# Side-chain changes in a nanobody against a bacterial orphan protein

The target is a bacterial orphan protein, or possibly one domain of it: MKLLHLQLFWYEKHHTLLEMEDLPVLTPTQEQELKEWVKCRRKILSYEAHQQPWVKVNVDGFSSTLHLKPNGTLVEQDLFSEKKLQGLWKVNDGFLFIKVISGEFIVEYQIVGNTQQNIHCGIEYINGRLSTYSKFIQTK

The starting binder is a nanobody (VHH) of 116 residues: QLQLVESGGGLVQAGGSLRLSCTASGSTEYMGWFRQGPGKEREFVAVISRARGKTYYVDSVKGRFTISRDNAKNTLYLQMNSLKSEDTAVYYCAAFHVTSPIDDYWGKGTRVTVSS

Predicted starting complex, target first:
């Protein structure tokens, strides 16, 4: 079982974002629901991650675009302020990990692929603290 | 389950215009358009937020396409101007949430063919 899958599944089912250490032990019924949810997930591969920009979407609107480069670097551009932030990305176990420096803050995204759609989901951390759930549009 | 029904696709000459519509059976935080050209993967076109009407477009359509919505009718539009042969695709309406994201919703698509 991947803890990131459980964390995202739990948010999507119960609307509560929990730290990985706080995730509950599932009932047999919930384990079956998780299995069905996992069937709709897929691995993100390195070659696809940098083909086109990504759009990060949160509760208040579109927050940023993410331009991943083949060398493992990226630029995040805030759609409101036009500020550009530098970051790094990697794929590990089919998850897309992004780290961006914003002044004194380190912002991290952990993204899980959707098997049949261009709209993926992920968790945001700010300075290692759980922040929010977001959707990530893979533009191509 | 949210229902999405696209309309407005058809055959149009290059340089022409076409307007797509998508009627939703309920409201969502976001709606958007994606497309799939012949032999290609599905790609993002445009998206709009419900609350503030903020929009974002893929670079290849900026200045030519305009996404809009009528919240009273739960209807999404895509005005496509200055059409090119590369715009030939099946266009899909999508709707989704971030705060209560049970599922992403998709229409069945409407075909747009741009002839030279």
């Amino acid at each position: 079982m991947k803890l990131l899958h459980l964390q995202l599944f739990w948010y999507e089912k119960h609307h509560t974002l929990l730290e990985m250490e706080d995730l509950p032990v599932l009932t047999p019924t919930q384990e079956q629901e998780l299995k069905e949810w996992v069937k709709c997930r897929r691995k993100i591969l390195s070659y696809e991650a940098h083909q086109q920009p990504w759009v990060k979407v949160n509760v208040d609107g579109f927050s940023s675009t993410l331009h991943l480069k083949p060398n493992g670097t990226l630029v995040e551009q805030d759609l409101f302020s036009e500020k550009k932030l530098q970051g790094l990305w990697k794929v590990n176990d089919g998850f897309l990990f992004i780290k961006v420096i914003s002044g004194e803050f380190i912002v991290e995204y952990q993204i899980v692929g959707n098997t049949q759609q261009n709209i993926h989901c992920g968790i945001e951390y700010i300075n290692g603290r759980l922040s929010t759930y977001s959707k990530f549009i893979q533009t191509k | 389950q949210l229902q999405l029904v696209e309309s407005g696709g058809g055959l149009v000459q290059a340089g022409g215009s076409l307007r797509l519509s998508c009627t939703a059976s309920g409201s969502t935080e976001y709606m958007g358009w994606f497309r799939q050209g012949p032999g290609k993967e599905r790609e993002f076109v445009a998206v709009i937020s419900r609350a503030r009407g903020k929009t974002y477009y893929v670079d290849s359509v900026k200045g030519r396409f305009t996404i809009s919505r009528d919240n009273a009718k739960n209807t999404l539009y895509l005005q496509m101007n200055s059409l090119k042969s590369e715009d030939t695709a099946v266009y899909y309406c999508a709707a989704f949430h971030v705060t209560s994201p049970i599922d992403d919703y998709w229409g069945k698509g409407t075909r747009v063919t741009v002839s030279s």

Residues are numbered sequentially along each chain, not by an antibody scheme. All complexes are modelled, and the binding outcomes are predictions drawn from them rather than measurements.

The site on the target centres on strands carrying Val55, Val57, Ile119, Tyr133, Lys135 and Ile137, bordered by loops and by the helical residues Tyr11 and Glu12. The nanobody's third complementarity-determining region (CDR3), roughly residues 96 to 105, reaches from target Ile119 to this helix, while its framework residues Phe34 and Phe44 cover target Ile137. Each trial makes a change to the best design so far and is judged against it.

## Trial 1: Y56F

Binder Tyr56, at the edge of CDR2, rests against target Val55, Thr65 and Leu79. Replacing it with phenylalanine leaves predicted binding about the same. The ring keeps the same neighbours, suggesting that the hydroxyl adds little, although elsewhere binder Val98 loses its hydrogen bond to target Tyr11 and its contact with Tyr133. The change is not kept.

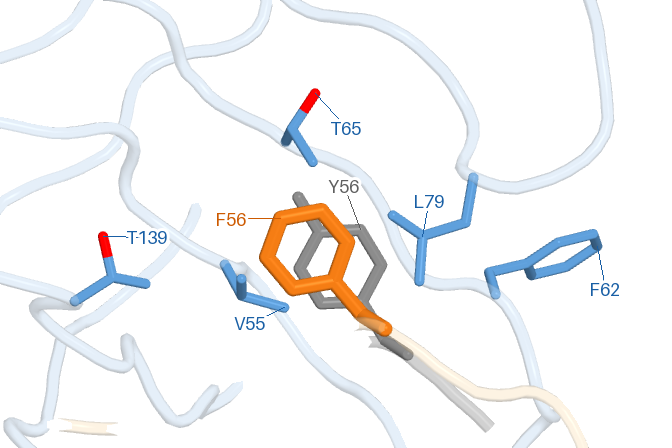
Y56F, with the old side chain in gray, the new one in orange, and target residues including Val55, Thr65 and Leu79 in blue. Only one of the repeated predictions is pictured each time, with dashes for its possible hydrogen bonds; some don't hold up in repeat predictions, and the text doesn't count them.

## Trial 2: V98I

In CDR3, Val98 lies among target Val57, Asn58, Val59 and Tyr133, and its backbone hydrogen-bonds to Tyr11. Isoleucine, one carbon larger, is predicted to weaken binding. The variant cannot be placed reliably on the target, so its contacts are unknown, but valine may already fill the available space.

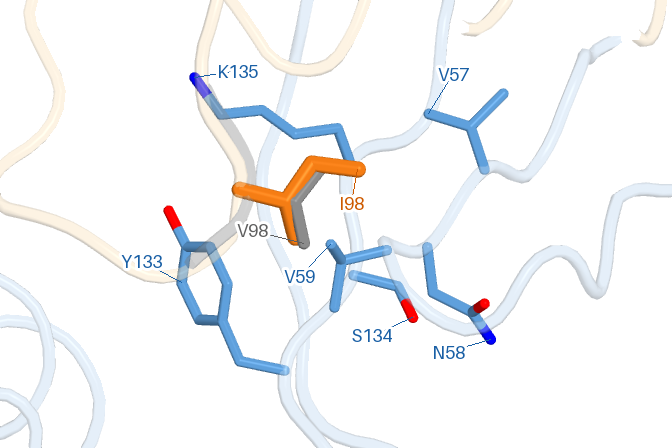
V98I among target Val57, Asn58, Val59 and Tyr133.

## Trial 3: Y56W

Tryptophan puts a double ring where binder Tyr56 meets target Val55, Thr65 and Leu79. By the model, this variant is less likely to bind, and no dependable complex emerges. Since phenylalanine is tolerated, the patch seems suited to a single aromatic ring.

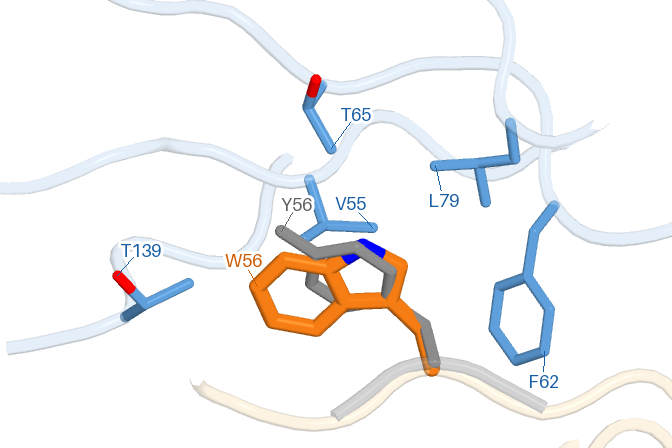
Y56W beside target Val55, Phe62, Thr65 and Leu79.

## Trial 4: D104L

Asp104, late in CDR3, touches target Ile119 and forms a salt bridge with Lys135. With leucine there, the nanobody is predicted to bind more weakly. Its position on the target is uncertain, but leucine cannot pair with a charge, and losing the salt bridge probably costs more than any added hydrophobic contact repays.

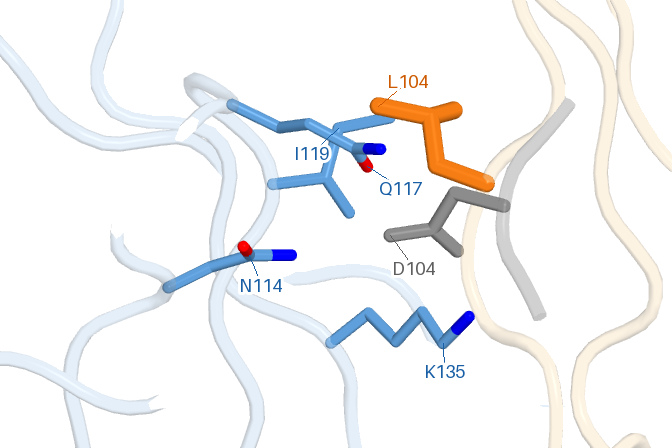
D104L laid onto the earlier design's pose, near target Gln117, Ile119 and Lys135.

## Trial 5: T99Y

Binder Thr99 contacts target Val59 and hydrogen-bonds through its backbone to Tyr11. The change to tyrosine is predicted to weaken binding and yields no trustworthy arrangement of the two chains. A large ring in place of a small, branched side chain may disturb the loop shape that presents the backbone to the target.

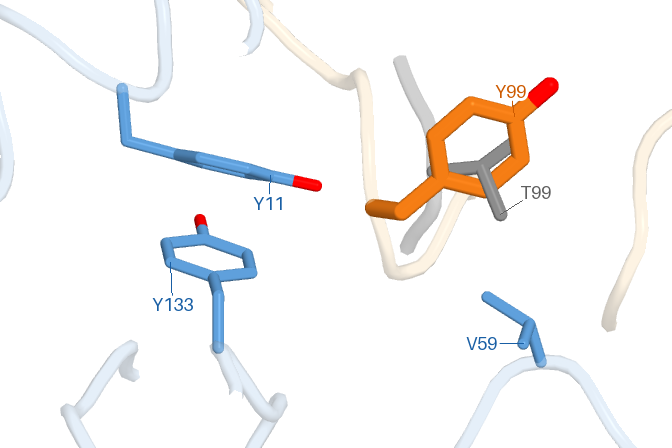
T99Y with target Tyr11, Val59 and Tyr133.

## Trial 6: P101W

Pro101 of CDR3 sits against target Tyr11, Glu12 and Tyr133. Tryptophan here makes the nanobody less likely to bind, by the model. No new contacts can be assigned with confidence. The change both adds bulk and removes proline's restraint on the backbone, and either could be responsible.

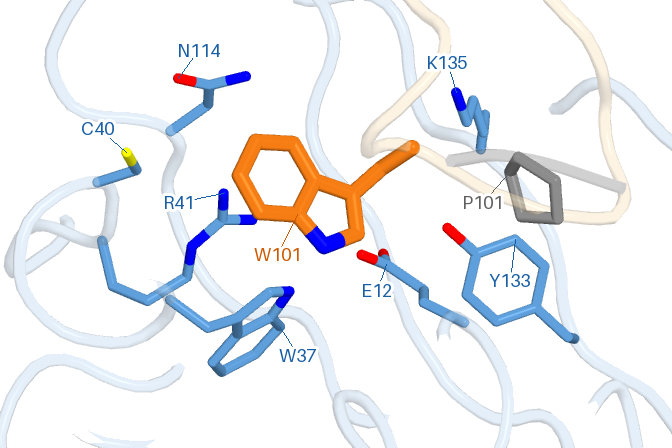
P101W laid onto the earlier design's pose, with target residues including Glu12, Trp37 and Tyr133.

## Trial 7: V98Q

Glutamine brings a longer, polar side chain to the place where binder Val98 meets target Val57, Asn58, Val59 and Tyr133. The variant is predicted to bind more weakly, with no well-defined binding mode. An amide is costly to bury without hydrogen-bond partners and probably fits these largely nonpolar surroundings less well than valine.

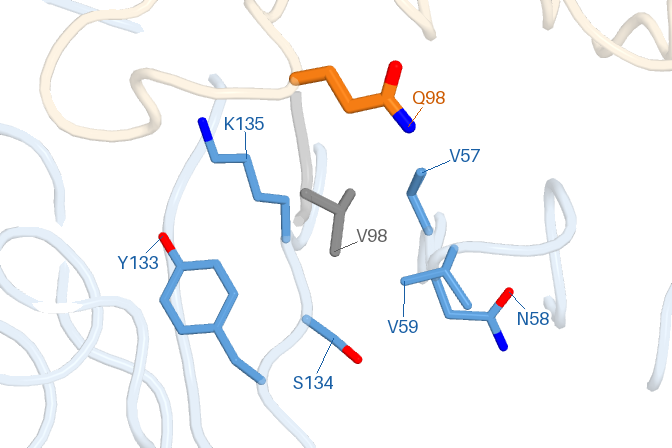
V98Q laid onto the earlier design's pose, among target Val57, Asn58, Val59 and Tyr133.

## Trial 8: T99L

Leucine replaces binder Thr99, the residue that leans on target Val59 and bonds through its backbone to Tyr11. Binding is predicted to weaken, and the modelled complex is too uncertain to interpret. Together with T99Y, this suggests that threonine's compact shape matters more than extra hydrophobic surface. The starting sequence remains the best design so far.

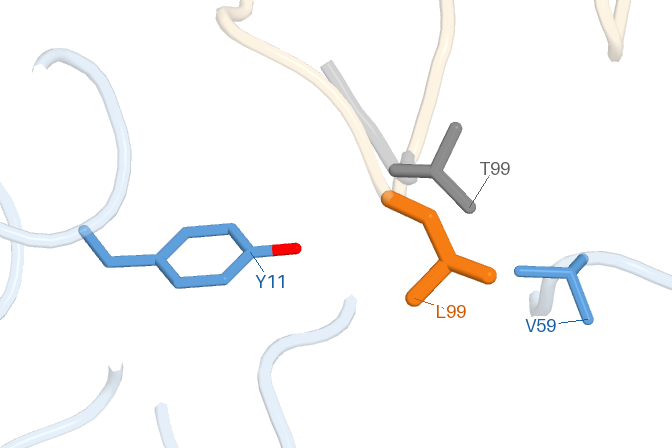
T99L next to target Tyr11 and Val59.

## Trial 9: R52S

Arg52, in CDR2, only grazes target Asp60. Shortening it to serine is predicted to strengthen binding, and the change is carried forward. Ser52 makes just a marginal contact with target Gly61, so the contacts do not explain the gain. One possibility is that a long, flexible side chain at the rim is a burden when it forms no firm interaction.

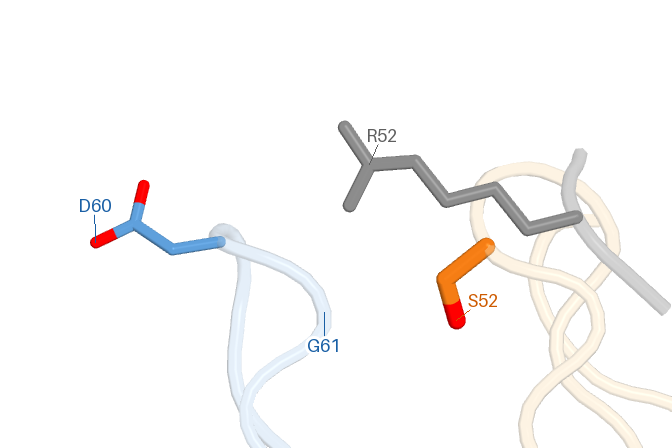
R52S near target Asp60 and Gly61.

## Trial 10: K54S

Lys54, also in CDR2, lies against target Phe80. With serine in its place, the nanobody is far less likely to bind, by the model, and has no reliable placement. Lysine's hydrocarbon stem can cover part of an aromatic ring, and serine is probably too short to do so.

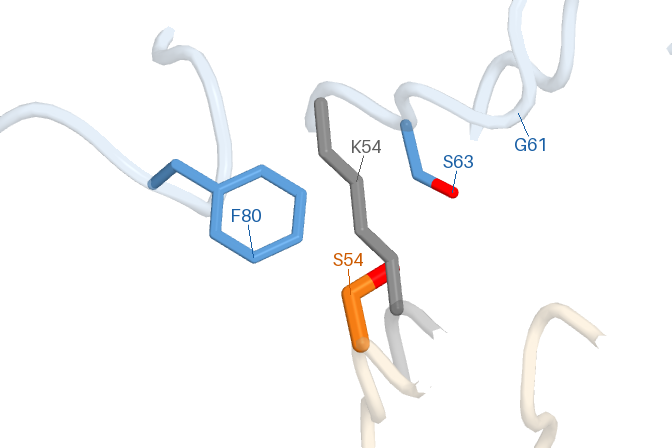
K54S with target Gly61, Ser63 and Phe80.

## Trial 11: I102G

In the best design so far, Ile102 of CDR3 contacts target Tyr11, Glu12 and Tyr133, and its backbone hydrogen-bonds to Lys135. Glycine removes the side chain altogether. The variant is predicted to bind more tightly, making R52S + I102G the best design so far.

Gly102 only brushes target Glu12 and Lys135, but its neighbours adjust. Binder Pro101 gains contact with target Tyr133 and binder Phe96 with target Lys135, while binder His97 loses its backbone hydrogen bond to that lysine. Glycine's small size and flexibility may let the loop settle better, with proline taking the place against Tyr133.

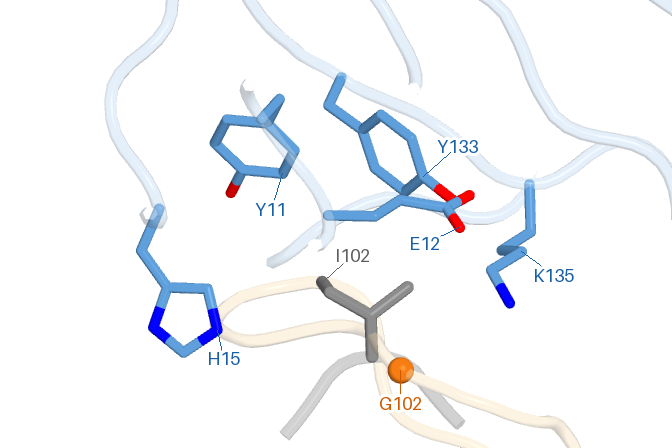
I102G beside target Tyr11, Glu12, Tyr133 and Lys135.

## Trial 12: V98L

Binder Val98 now touches target Asn58, Val59, Tyr133 and Lys135. Leucine, which is longer and branches farther from the backbone, is predicted to weaken binding greatly. The model settles on no clear complex. As with isoleucine and glutamine, the likely difficulty is a side chain too large for the space.

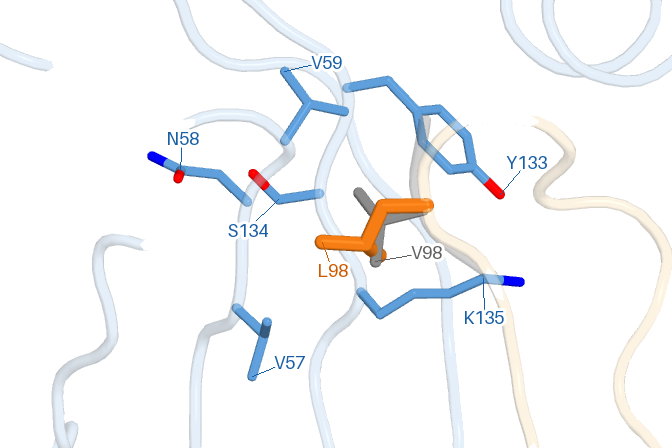
V98L among target Asn58, Val59, Tyr133 and Lys135.

## Trial 13: H97D

His97, early in CDR3, has only a glancing contact with target Lys135. With aspartate there, the nanobody is predicted to bind far more tightly, and the change joins R52S + I102G.

Asp97 restores the backbone hydrogen bond to target Lys135 that was lost with I102G. Because the bond uses the main chain, the side chain's role is probably indirect. Aspartate may favor the required loop shape, and its negative charge may also complement the lysine from a distance.

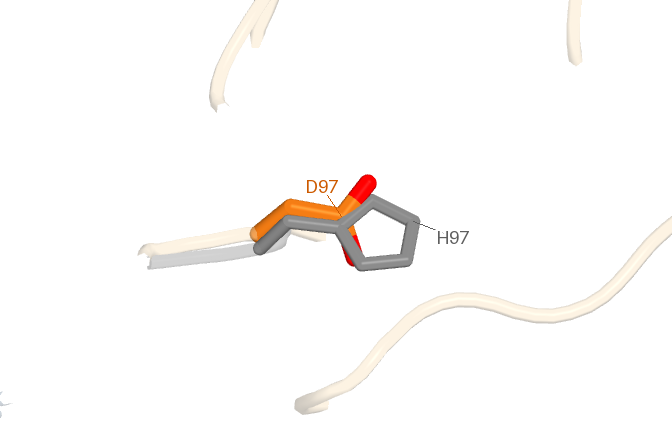
H97D, with no target residue close enough to be drawn.

## Trial 14: S100D

Ser100, in the middle of CDR3, rests on target His15. An aspartate here is predicted to weaken binding. Asp100 keeps the contact and even adds a hydrogen bond to the histidine, so the contacts do not account for the loss. Stripping water from the carboxylate, or adding charge to an already acidic loop, may outweigh the new bond.

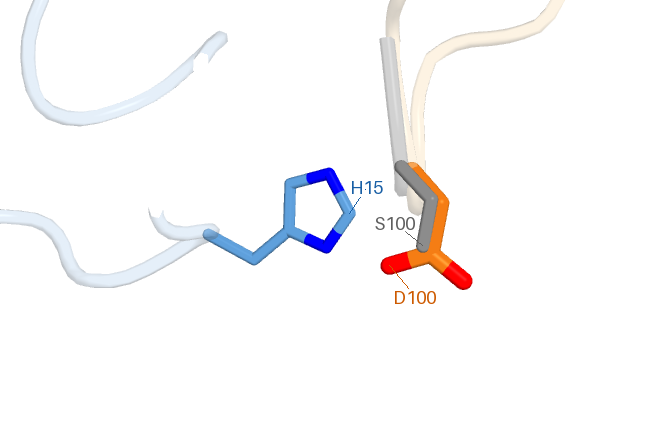
S100D next to target His15.

## Trial 15: V98K

Lysine replaces binder Val98, which contacts target Asn58, Val59, Tyr133 and Lys135 and bonds through its backbone to Tyr11. By the model, the variant is far less likely to bind. Its contacts cannot be established, but a long, positive side chain would plausibly both crowd the site and repel target Lys135.

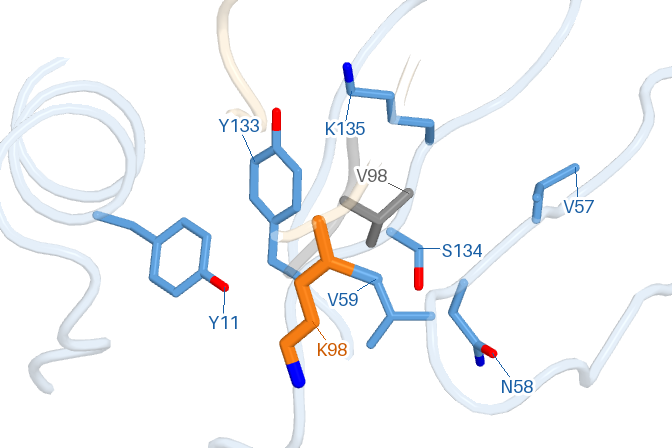
V98K with target Tyr11, Val59, Tyr133 and Lys135.

## Trial 16: V98L

Leucine again replaces binder Val98 against target Asn58, Val59, Tyr133 and Lys135, now with Asp97 beside it in the loop. The nanobody is predicted to bind much more weakly.

This time the complex can be interpreted. Leu98 keeps the backbone bond to target Tyr11 and gains contact with Val57 and Ser134, but loses Val59. The longer side chain appears to sit differently, and reaching new neighbours does not seem to compensate for the loss of valine's fit.

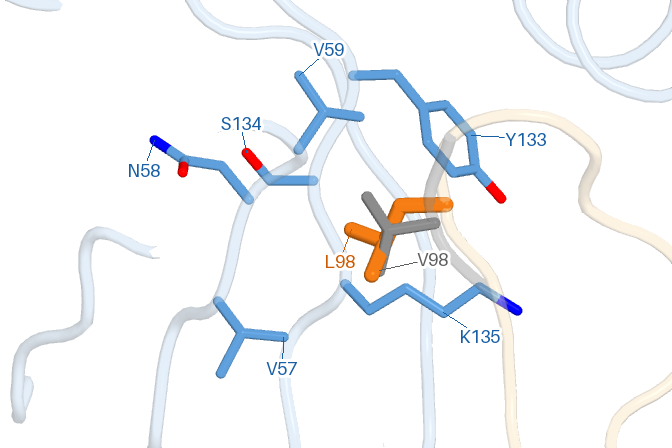
V98L beside target Val57, Val59, Tyr133 and Ser134.

## Trial 17: F96I

Phe96, at the base of CDR3, lies against target Ile119. The change to isoleucine is predicted to weaken binding sharply. Ile96 touches target Lys135 and Ile137 as well as Ile119, but other contacts disappear: binder Lys54 leaves target Phe62, binder Val98 leaves target Tyr133, and binder Thr99 loses its backbone bond to target Tyr11. The aromatic ring may therefore help set the position of CDR3 and of the nanobody as a whole.

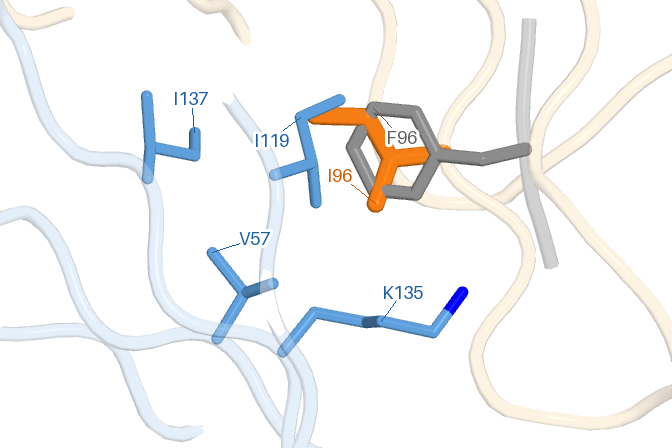
F96I with target Val57, Ile119, Lys135 and Ile137.

## R52S + I102G + H97D

The best design of the series carries these three changes and is predicted to bind far more tightly than the start, in a confidently modelled complex.

Its sequence is: QLQLVESGGGLVQAGGSLRLSCTASGSTEYMGWFRQGPGKEREFVAVISRASGKTYYVDSVKGRFTISRDNAKNTLYLQMNSLKSEDTAVYYCAAFDVTSPGDDYWGKGTRVTVSS

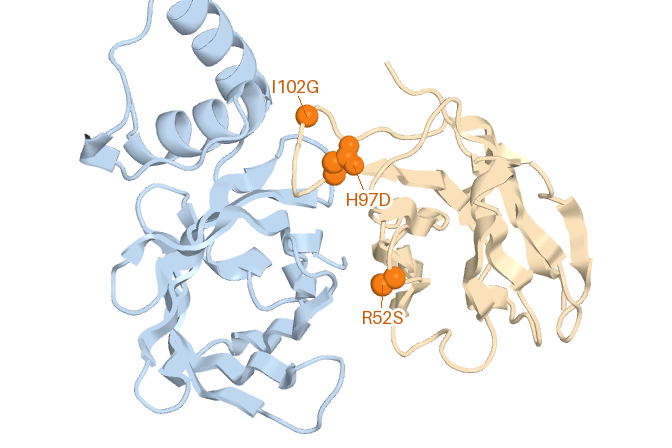
The whole final complex, with the target in pale blue, the binder in pale orange and the side chains that differ from the start as orange spheres.

## What the target wants from a binder

The predictions favor a closely fitted CDR3 whose backbone hydrogen-bonds to target Tyr11 and Lys135. In the binder, they prefer aromatic Phe96 against target Ile119, aspartate at 97, compact Val98 and Thr99, and small, neutral Ser100. They also favor Pro101 against the target helix, glycine at 102, and acidic Asp104 paired with target Lys135.

Outside CDR3, the predictions favor serine over arginine at binder position 52, the long side chain of Lys54 against target Phe62 and Phe80, and a single aromatic ring at 56. The modelled interface also includes binder Tyr30 on target Val57 and Phe62, binder Phe34 and Phe44 on target Ile137, and binder Trp106 on target Gln117 and Ile119, although no trial tests these positions.

The changes to avoid, by the model, are larger side chains at binder positions 98, 99 and 101, tryptophan at 56 and aspartate at 100, along with removing the reach of Lys54, the ring of Phe96 or the charge of Asp104. On this surface, predicted binding seems to depend more on how well the loop is seated than on added hydrophobic bulk.